# Editing a minibinder against a C40 family peptidase

Our target was a C40 family peptidase from Enterobacterales, possibly a single domain of a larger protein.

Target sequence: MSKFYSKWKGVKYKWGGTSMAGIDCSAFTREAFKKLHISLPRTTTEQIKHGTEVQKSNLKIGDLVFFKTTPQQRHVGIYVGNGKFMHASSSKGVTISSLDNPYWVEHYELSKRITS

Starting binder, an 85-residue minibinder: MSQEKMYRLLIELFIALGRDLRRRIRRSGRRISRAARRFNREFDRFLRRARSRDRNGSFNVAAITDEEFALMVELMDRAEEDLDS

Co-folded model of the target and the binder:
Amino acid sequence: MSKFYSKWKGVKYKWGGTSMAGIDCSAFTREAFKKLHISLPRTTTEQIKHGTEVQKSNLKIGDLVFFKTTPQQRHVGIYVGNGKFMHASSSKGVTISSLDNPYWVEHYELSKRITS
Amino acid sequence: MSQEKMYRLLIELFIALGRDLRRRIRRSGRRISRAARRFNREFDRFLRRARSRDRNGSFNVAAITDEEFALMVELMDRAEEDLDS
Repeated sequence: MSKFYSKWKGVKYKWGGTSMAGIDCSAFTREAFKKLHISLPRTTTEQIKHGTEVQKSNLKIGDLVFFKTTPQQRHVGIYVGNGKFMHASSSKGVTISSLDNPYWVEHYELSKRITS
Repeated sequence: MSQEKMYRLLIELFIALGRDLRRRIRRSGRRISRAARRFNREFDRFLRRARSRDRNGSFNVAAITDEEFALMVELMDRAEEDLDS
């Protein structure tokens, strides 16, 4: 279906019947994997326990990338190739950012490949 | 198999983001930059390849290589940075 082609980035978005407006980072990854019939937990702290660790140099599209933005907060996105990841940013909504950006380099924690 | 379905969903999401970027570039009223022109050209090619249909009218993700998708992501990023700067 073409639901994915409605509104994006900073506007209302409905992905497979779920609103993406105001969605946080782990809800975004959870909804993406739900469409693949893979159940991820709600929080980043639990999501990071799933799958197999992947080195940054071996990332493939669909791998989860995790960041420690503060000692108490973790952020997660989905790798989309060429050093970029897609994530729900609190300030920008669903967006694409660079793993080479100094902020994301500084906060990078690890990556996970989720298998069925 | 799950990686293939994830790739398809991410390509569909990317296409929607790309269409949104093109709309924002048009609405900005600015002269179209080199980055925006390159993005528009390559995005049109990407859409034509992705629109070759498999069963049930879905995008044909097999026609899109990882390198091609990665290039499109880079071009979107550059055009977006130019627009936001």

The site had two parts. The binder's first helix lay along a largely hydrophobic surface that included target F4, W8, F28, L36, I78 and M86. Its third helix crossed target V80, N82, K84 and I96.

Nothing here was measured: every structure and every outcome was computed. We compared each mutant with the best design up to that point, which we will call the reference.

## 1. L17I

Per the model, L17I probably left recognition of the target intact. Binder L17, in the first helix, had rested against target W8. The mutant could not be placed reliably, so we could not tell what isoleucine touched. The starting design remained the reference.

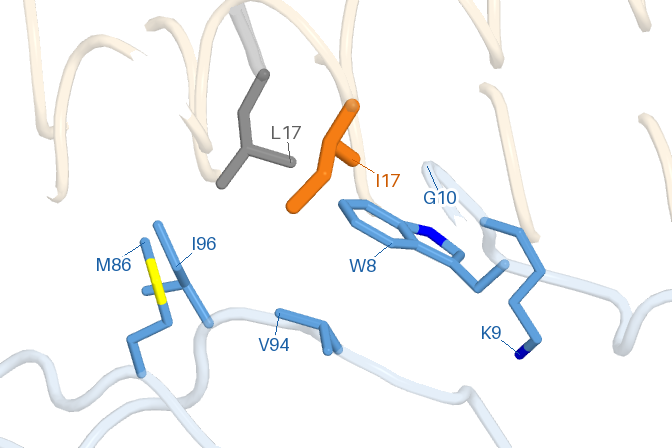
L17I near target W8, M86 and V94, with the old side chain gray, the new one orange and target residues blue. Dashes in these pictures mark polar contacts in a single prediction; the description keeps to bonds found in a majority of the models.

## 2. E74L

The binder was altered by E74L, and its predicted grip stayed about as it was. In the third helix, E74 had formed a salt bridge with target K84, which leucine cannot do. With the mutant's position uncertain, this was weak evidence that the bridge was dispensable. We kept E74.

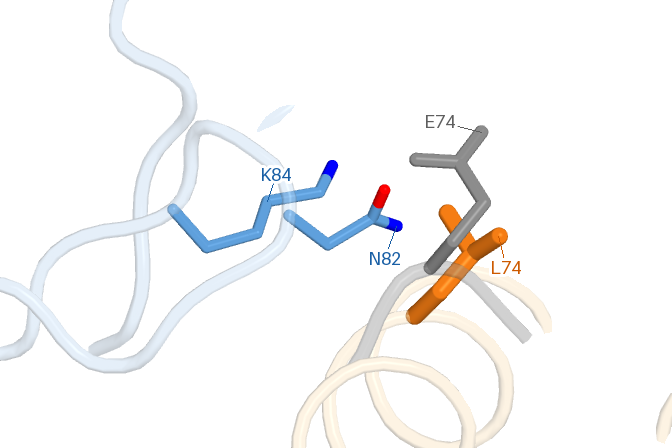
E74L beside target N82 and K84.

## 3. D20E

In this model, D20E appeared to leave the binder no better or worse at binding. Binder D20, in the first helix, had no lasting contact with the target, and glutamate offered the same charge with longer reach. Again the binding arrangement was uncertain, and the reference stood.

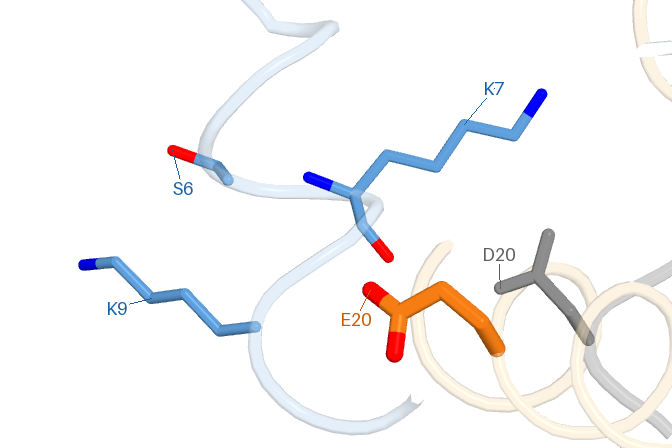
D20E with target S6, K7 and K9.

## 4. M76F

Given M76F, the mutant was expected to surpass the reference in binding by a wide margin. The methionine in the third helix had only grazed target I96, whereas phenylalanine settled against it. A broad, rigid ring plausibly covered this hydrophobic side chain better.

The whole binder also shifted: its D84 gained a salt bridge with target K92, while its M6 left target A32. The benefit may therefore have extended beyond the ring itself. This mutant became the reference.

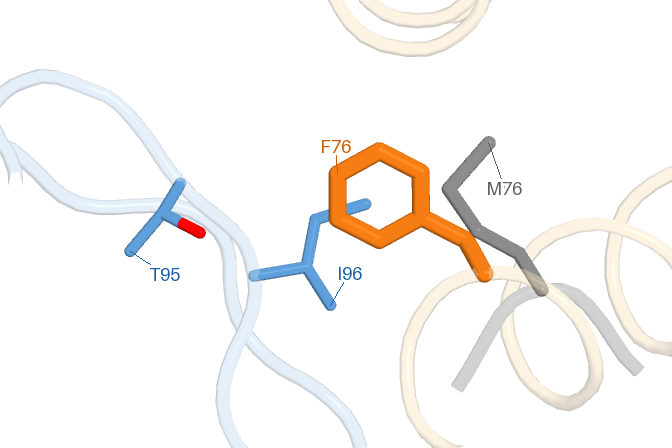
M76F beside target T95 and I96.

## 5. L9E+D20L+D84E

Benchmarked against the reference, L9E+D20L+D84E ranked lower for predicted binding. In the first helix, L9 had nestled among target W15, A32 and K35. Glutamate still touched K35 and made a backbone hydrogen bond to W15, but lost A32.

Binder position 20 traded target V11 for Y13, E84 preserved the bridge to target K92, and binder F14 picked up target M86. Putting a charge in hydrophobic surroundings at position 9 was a plausible cost, though the edits were not separated. None was kept.

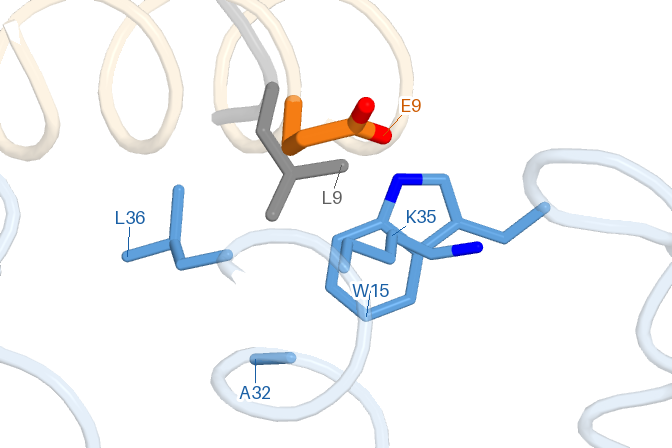
L9E among target W15, A32, K35 and L36.

## 6. D84R

The model suggested that D84R probably left recognition about the same. Near the end of the third helix, a salt bridge with target K92 gave way to two neighboring positive charges. We might have expected a penalty, so perhaps this pairing contributed little, or the flexible side chains accommodated each other. D84 stayed.

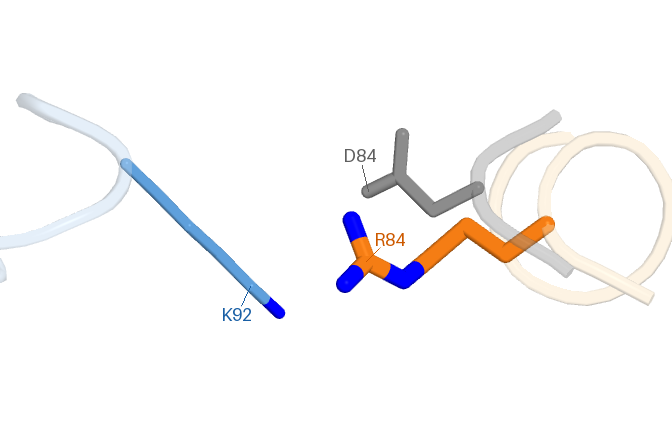
D84R next to target K92.

## 7. F69Y

With F69Y, the binder's modelled grip loosened. Phenylalanine, in the third helix, had leaned on target V80. Tyrosine held that contact and added a hydrogen bond to the V80 backbone, while binder V73 lost touch with V80. That loss may have mattered, but the contacts did not settle the cause. We retained F69.

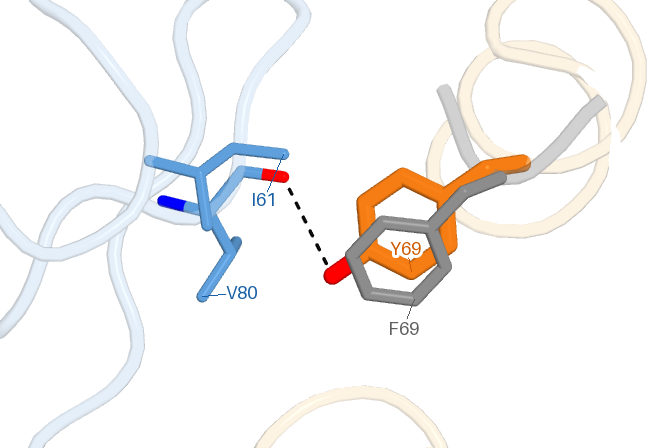
F69Y near target I61 and V80.

## 8. M1V+L13I+R22Q

In this model, M1V+L13I+R22Q appeared to make the binder better at binding. At the N-terminus, methionine had touched target I38, and valine reached both I38 and L36. In the first helix, I13 met the same target residues as L13, namely W15, F28 and M86, while position 22 had no persistent contact before or after.

Branched side chains may have fitted these hydrophobic spots more snugly, but no single edit could take the credit. All three went into the new reference.

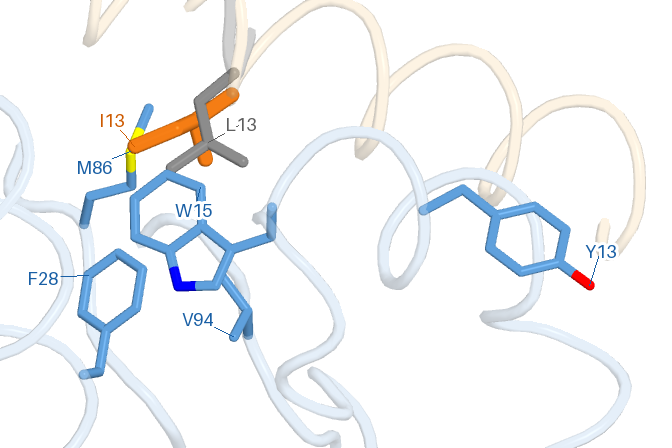
L13I among target W15, F28, M86 and V94.

## 9. L17A

Given L17A, the mutant was expected to bind better than the reference. By then, binder L17 lay against target M86, V94, T95 and I96. Alanine touched only V94, but the binder repositioned and its F76 gained target T95.

How could a smaller side chain help? Removing bulk may have let the helices seat more comfortably. That would fit the lack of gain from the equally bulky isoleucine, although that was tried in an earlier design. L17A was carried forward.

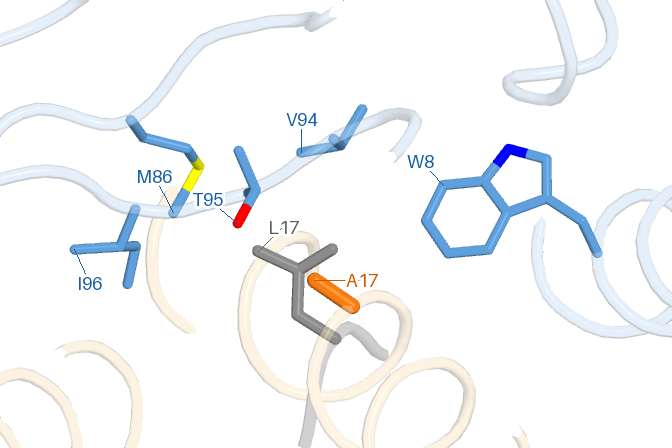
L17A facing target M86, V94, T95 and I96.

## 10. F69W

Set against the reference, F69W ranked higher for predicted binding. Binder F69 now only brushed target V80, whereas tryptophan lay against it and hydrogen-bonded to its backbone. Elsewhere, binder A70 gained packing and a backbone hydrogen bond with target N82, and binder R19 bonded to target Y5.

Tyrosine had also bonded to the V80 backbone and fared worse, so that bond alone was an unlikely explanation. The larger ring, the neighboring contacts or the changed background may have made the difference. This mutant became the reference.

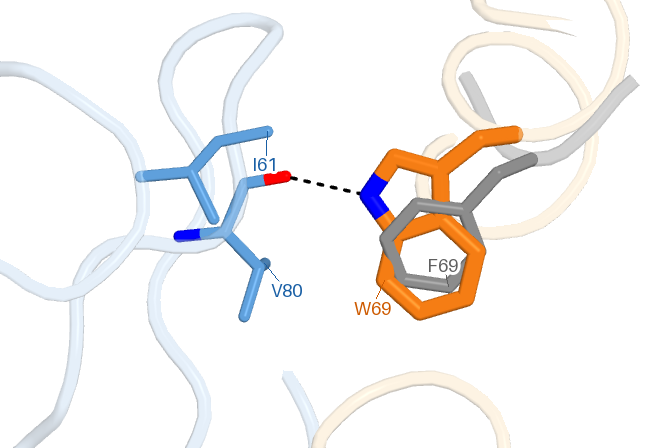
F69W near target I61 and V80.

## 11. L10R

Per the model, L10R probably impaired recognition severely. Leucine, in the first helix, had sat against target I78 and V80. Arginine left I78, touched target I61 and V80, and hydrogen-bonded to the V80 backbone. Meanwhile, binder A70 lost its hold on target N82, and binder V73 slipped off V80.

A long, charged side chain seemed to suit this greasy patch poorly, and to disturb the third helix as well. We kept L10.

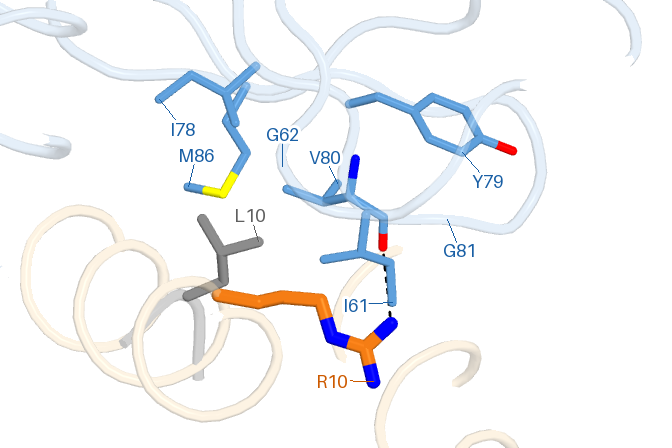
L10R among target I61, I78, V80 and M86.

## 12. Y7V

The binder was altered by Y7V, and its computed grip hardly changed. Tyrosine, in the first helix, had covered target I61, which the shorter valine scarcely reached. Binder W69 also lost its packing against target V80. Neither contact seemed essential, and the reference was unchanged.

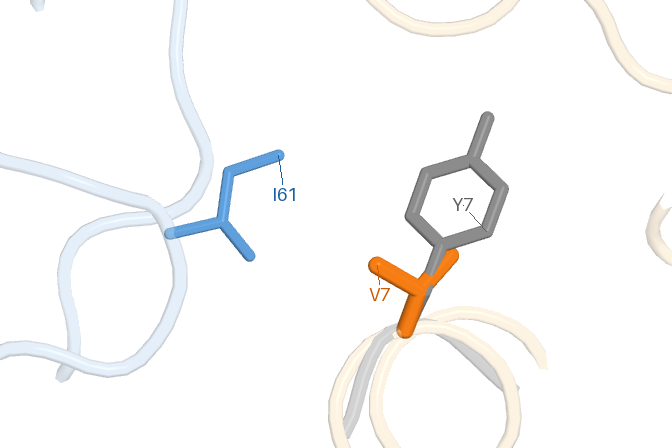
Y7V beside target I61.

## 13. Y7N+L9M+D84E

In this model, Y7N+L9M+D84E appeared to bind about as well as the reference. Like valine, N7 only skimmed target I61. M9 retained the leucine's contacts with target A32, K35 and L36 but lost F4, and E84 lay against target K92 with the salt bridge intact. Binder Q3 gained a hydrogen bond to the I61 backbone, while binder R19 lost its bond to target Y5.

D84E had also appeared in the weaker fifth mutant, so its apparent tolerance here turned suspicion toward L9E or D20L. We adopted none of these edits.

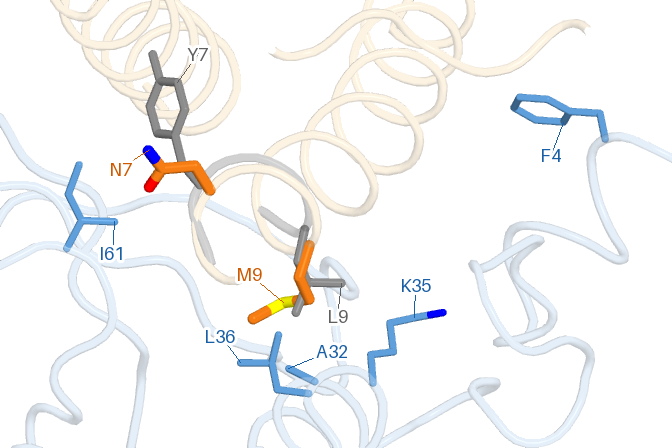
L9M and Y7N with target F4, A32, K35, L36 and I61.

## 14. F14Y+R19V+F59I

Given F14Y+R19V+F59I, the mutant was expected to roughly equal the reference in binding. In the first helix, Y14 kept an aromatic ring against target I96, while V19 gave up the arginine's hydrogen bond to target Y5. Binder loop position 59 stayed clear of the target, and W69 lost its packing with target V80. These losses seemed affordable in combination, and the reference stood.

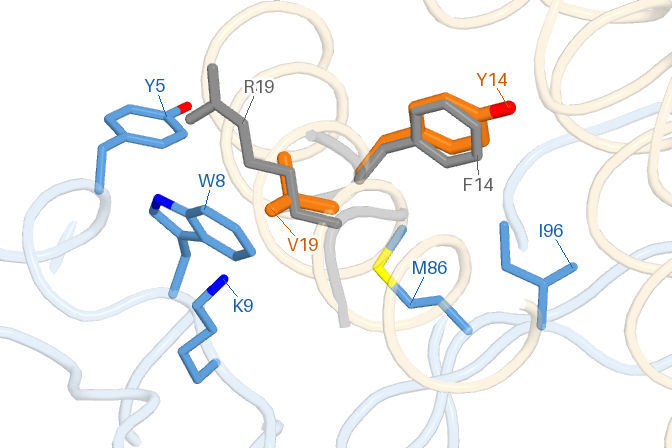
F14Y and R19V with target Y5, W8, M86 and I96.

## 15. R51K

Compared with the reference, R51K ranked about equally for predicted binding. Arginine, in the second helix, had made glancing contact with target Y5, and lysine made none that lasted. Binder W69 again lost its packing with target V80. Preserving the charge at such a marginal position plausibly changed little. R51 stayed.

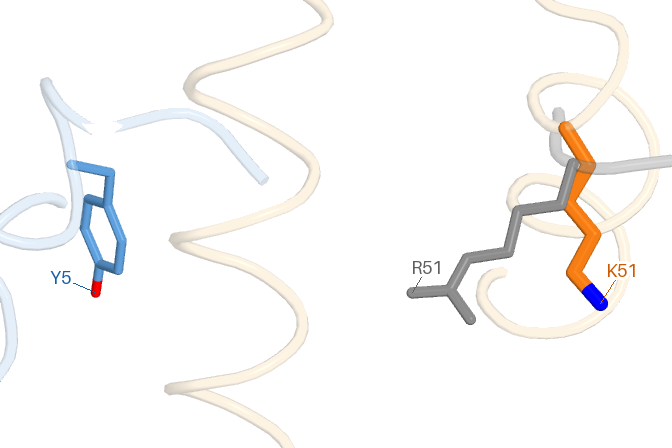
R51K near target Y5.

## 16. F59L

According to the model, F59L probably left recognition intact. Neither side chain engaged the target from this binder loop. The hydrogen bond from binder R19 to target Y5 and the packing of binder W69 against target V80 both disappeared, again suggesting that they were not critical. The edit was not kept.

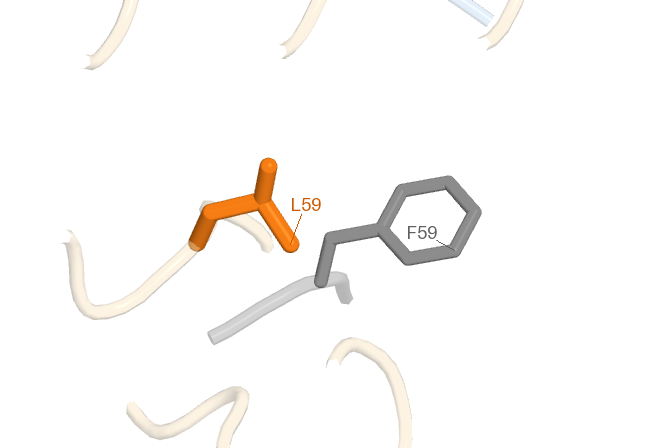
F59L, with the old binder laid onto the new pose and no target residue close enough to be drawn.

## What the target wanted from a binder

The best design was the tenth mutant, which carried M1V+L13I+L17A+R22Q+F69W+M76F. It was predicted to bind far better than the start, with a confidently modelled interface.

Final sequence: VSQEKMYRLLIEIFIAAGRDLQRRIRRSGRRISRAARRFNREFDRFLRRARSRDRNGSFNVAAITDEEWALMVELFDRAEEDLDS

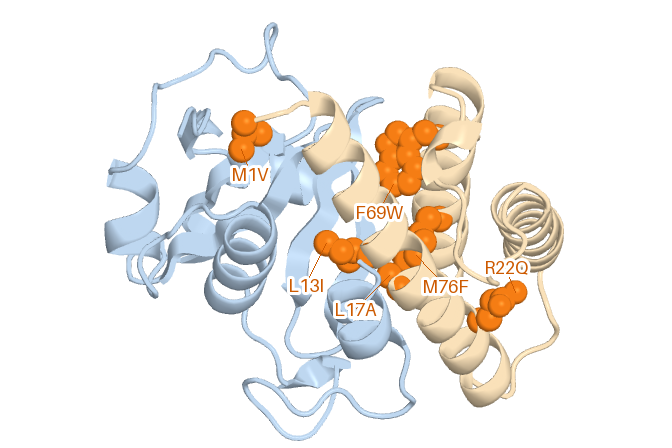
The whole final complex, with the target pale blue, the binder pale orange and side chains that differ from the start as orange spheres.

The predictions favored a hydrophobic face on the binder's first helix: L10 against target I78 and V80, I13 against F4, F28 and M86, and M6 and L9 around L36. They preferred an aromatic ring at binder position 14, or at least accepted both rings there, and a small alanine at 17, facing target V94.

On the third helix, they favored phenylalanine at 76 over target T95 and I96, the largest single gain, and tryptophan at 69 beside target V80. Binder E74 and D77 paired with target K84, and binder D84 with target K92, but edits at 74 and 84 showed no clear need for those charges. Binder positions 7, 19, 51 and 59 also seemed tolerant.

The predictions argued against arginine at binder position 10, tyrosine at 69 and, less certainly, glutamate at 9. Each of those added a hydrogen bond in a mutant expected to bind worse. Well-fitted hydrophobic side chains appeared to matter more to this target than extra polar bonds.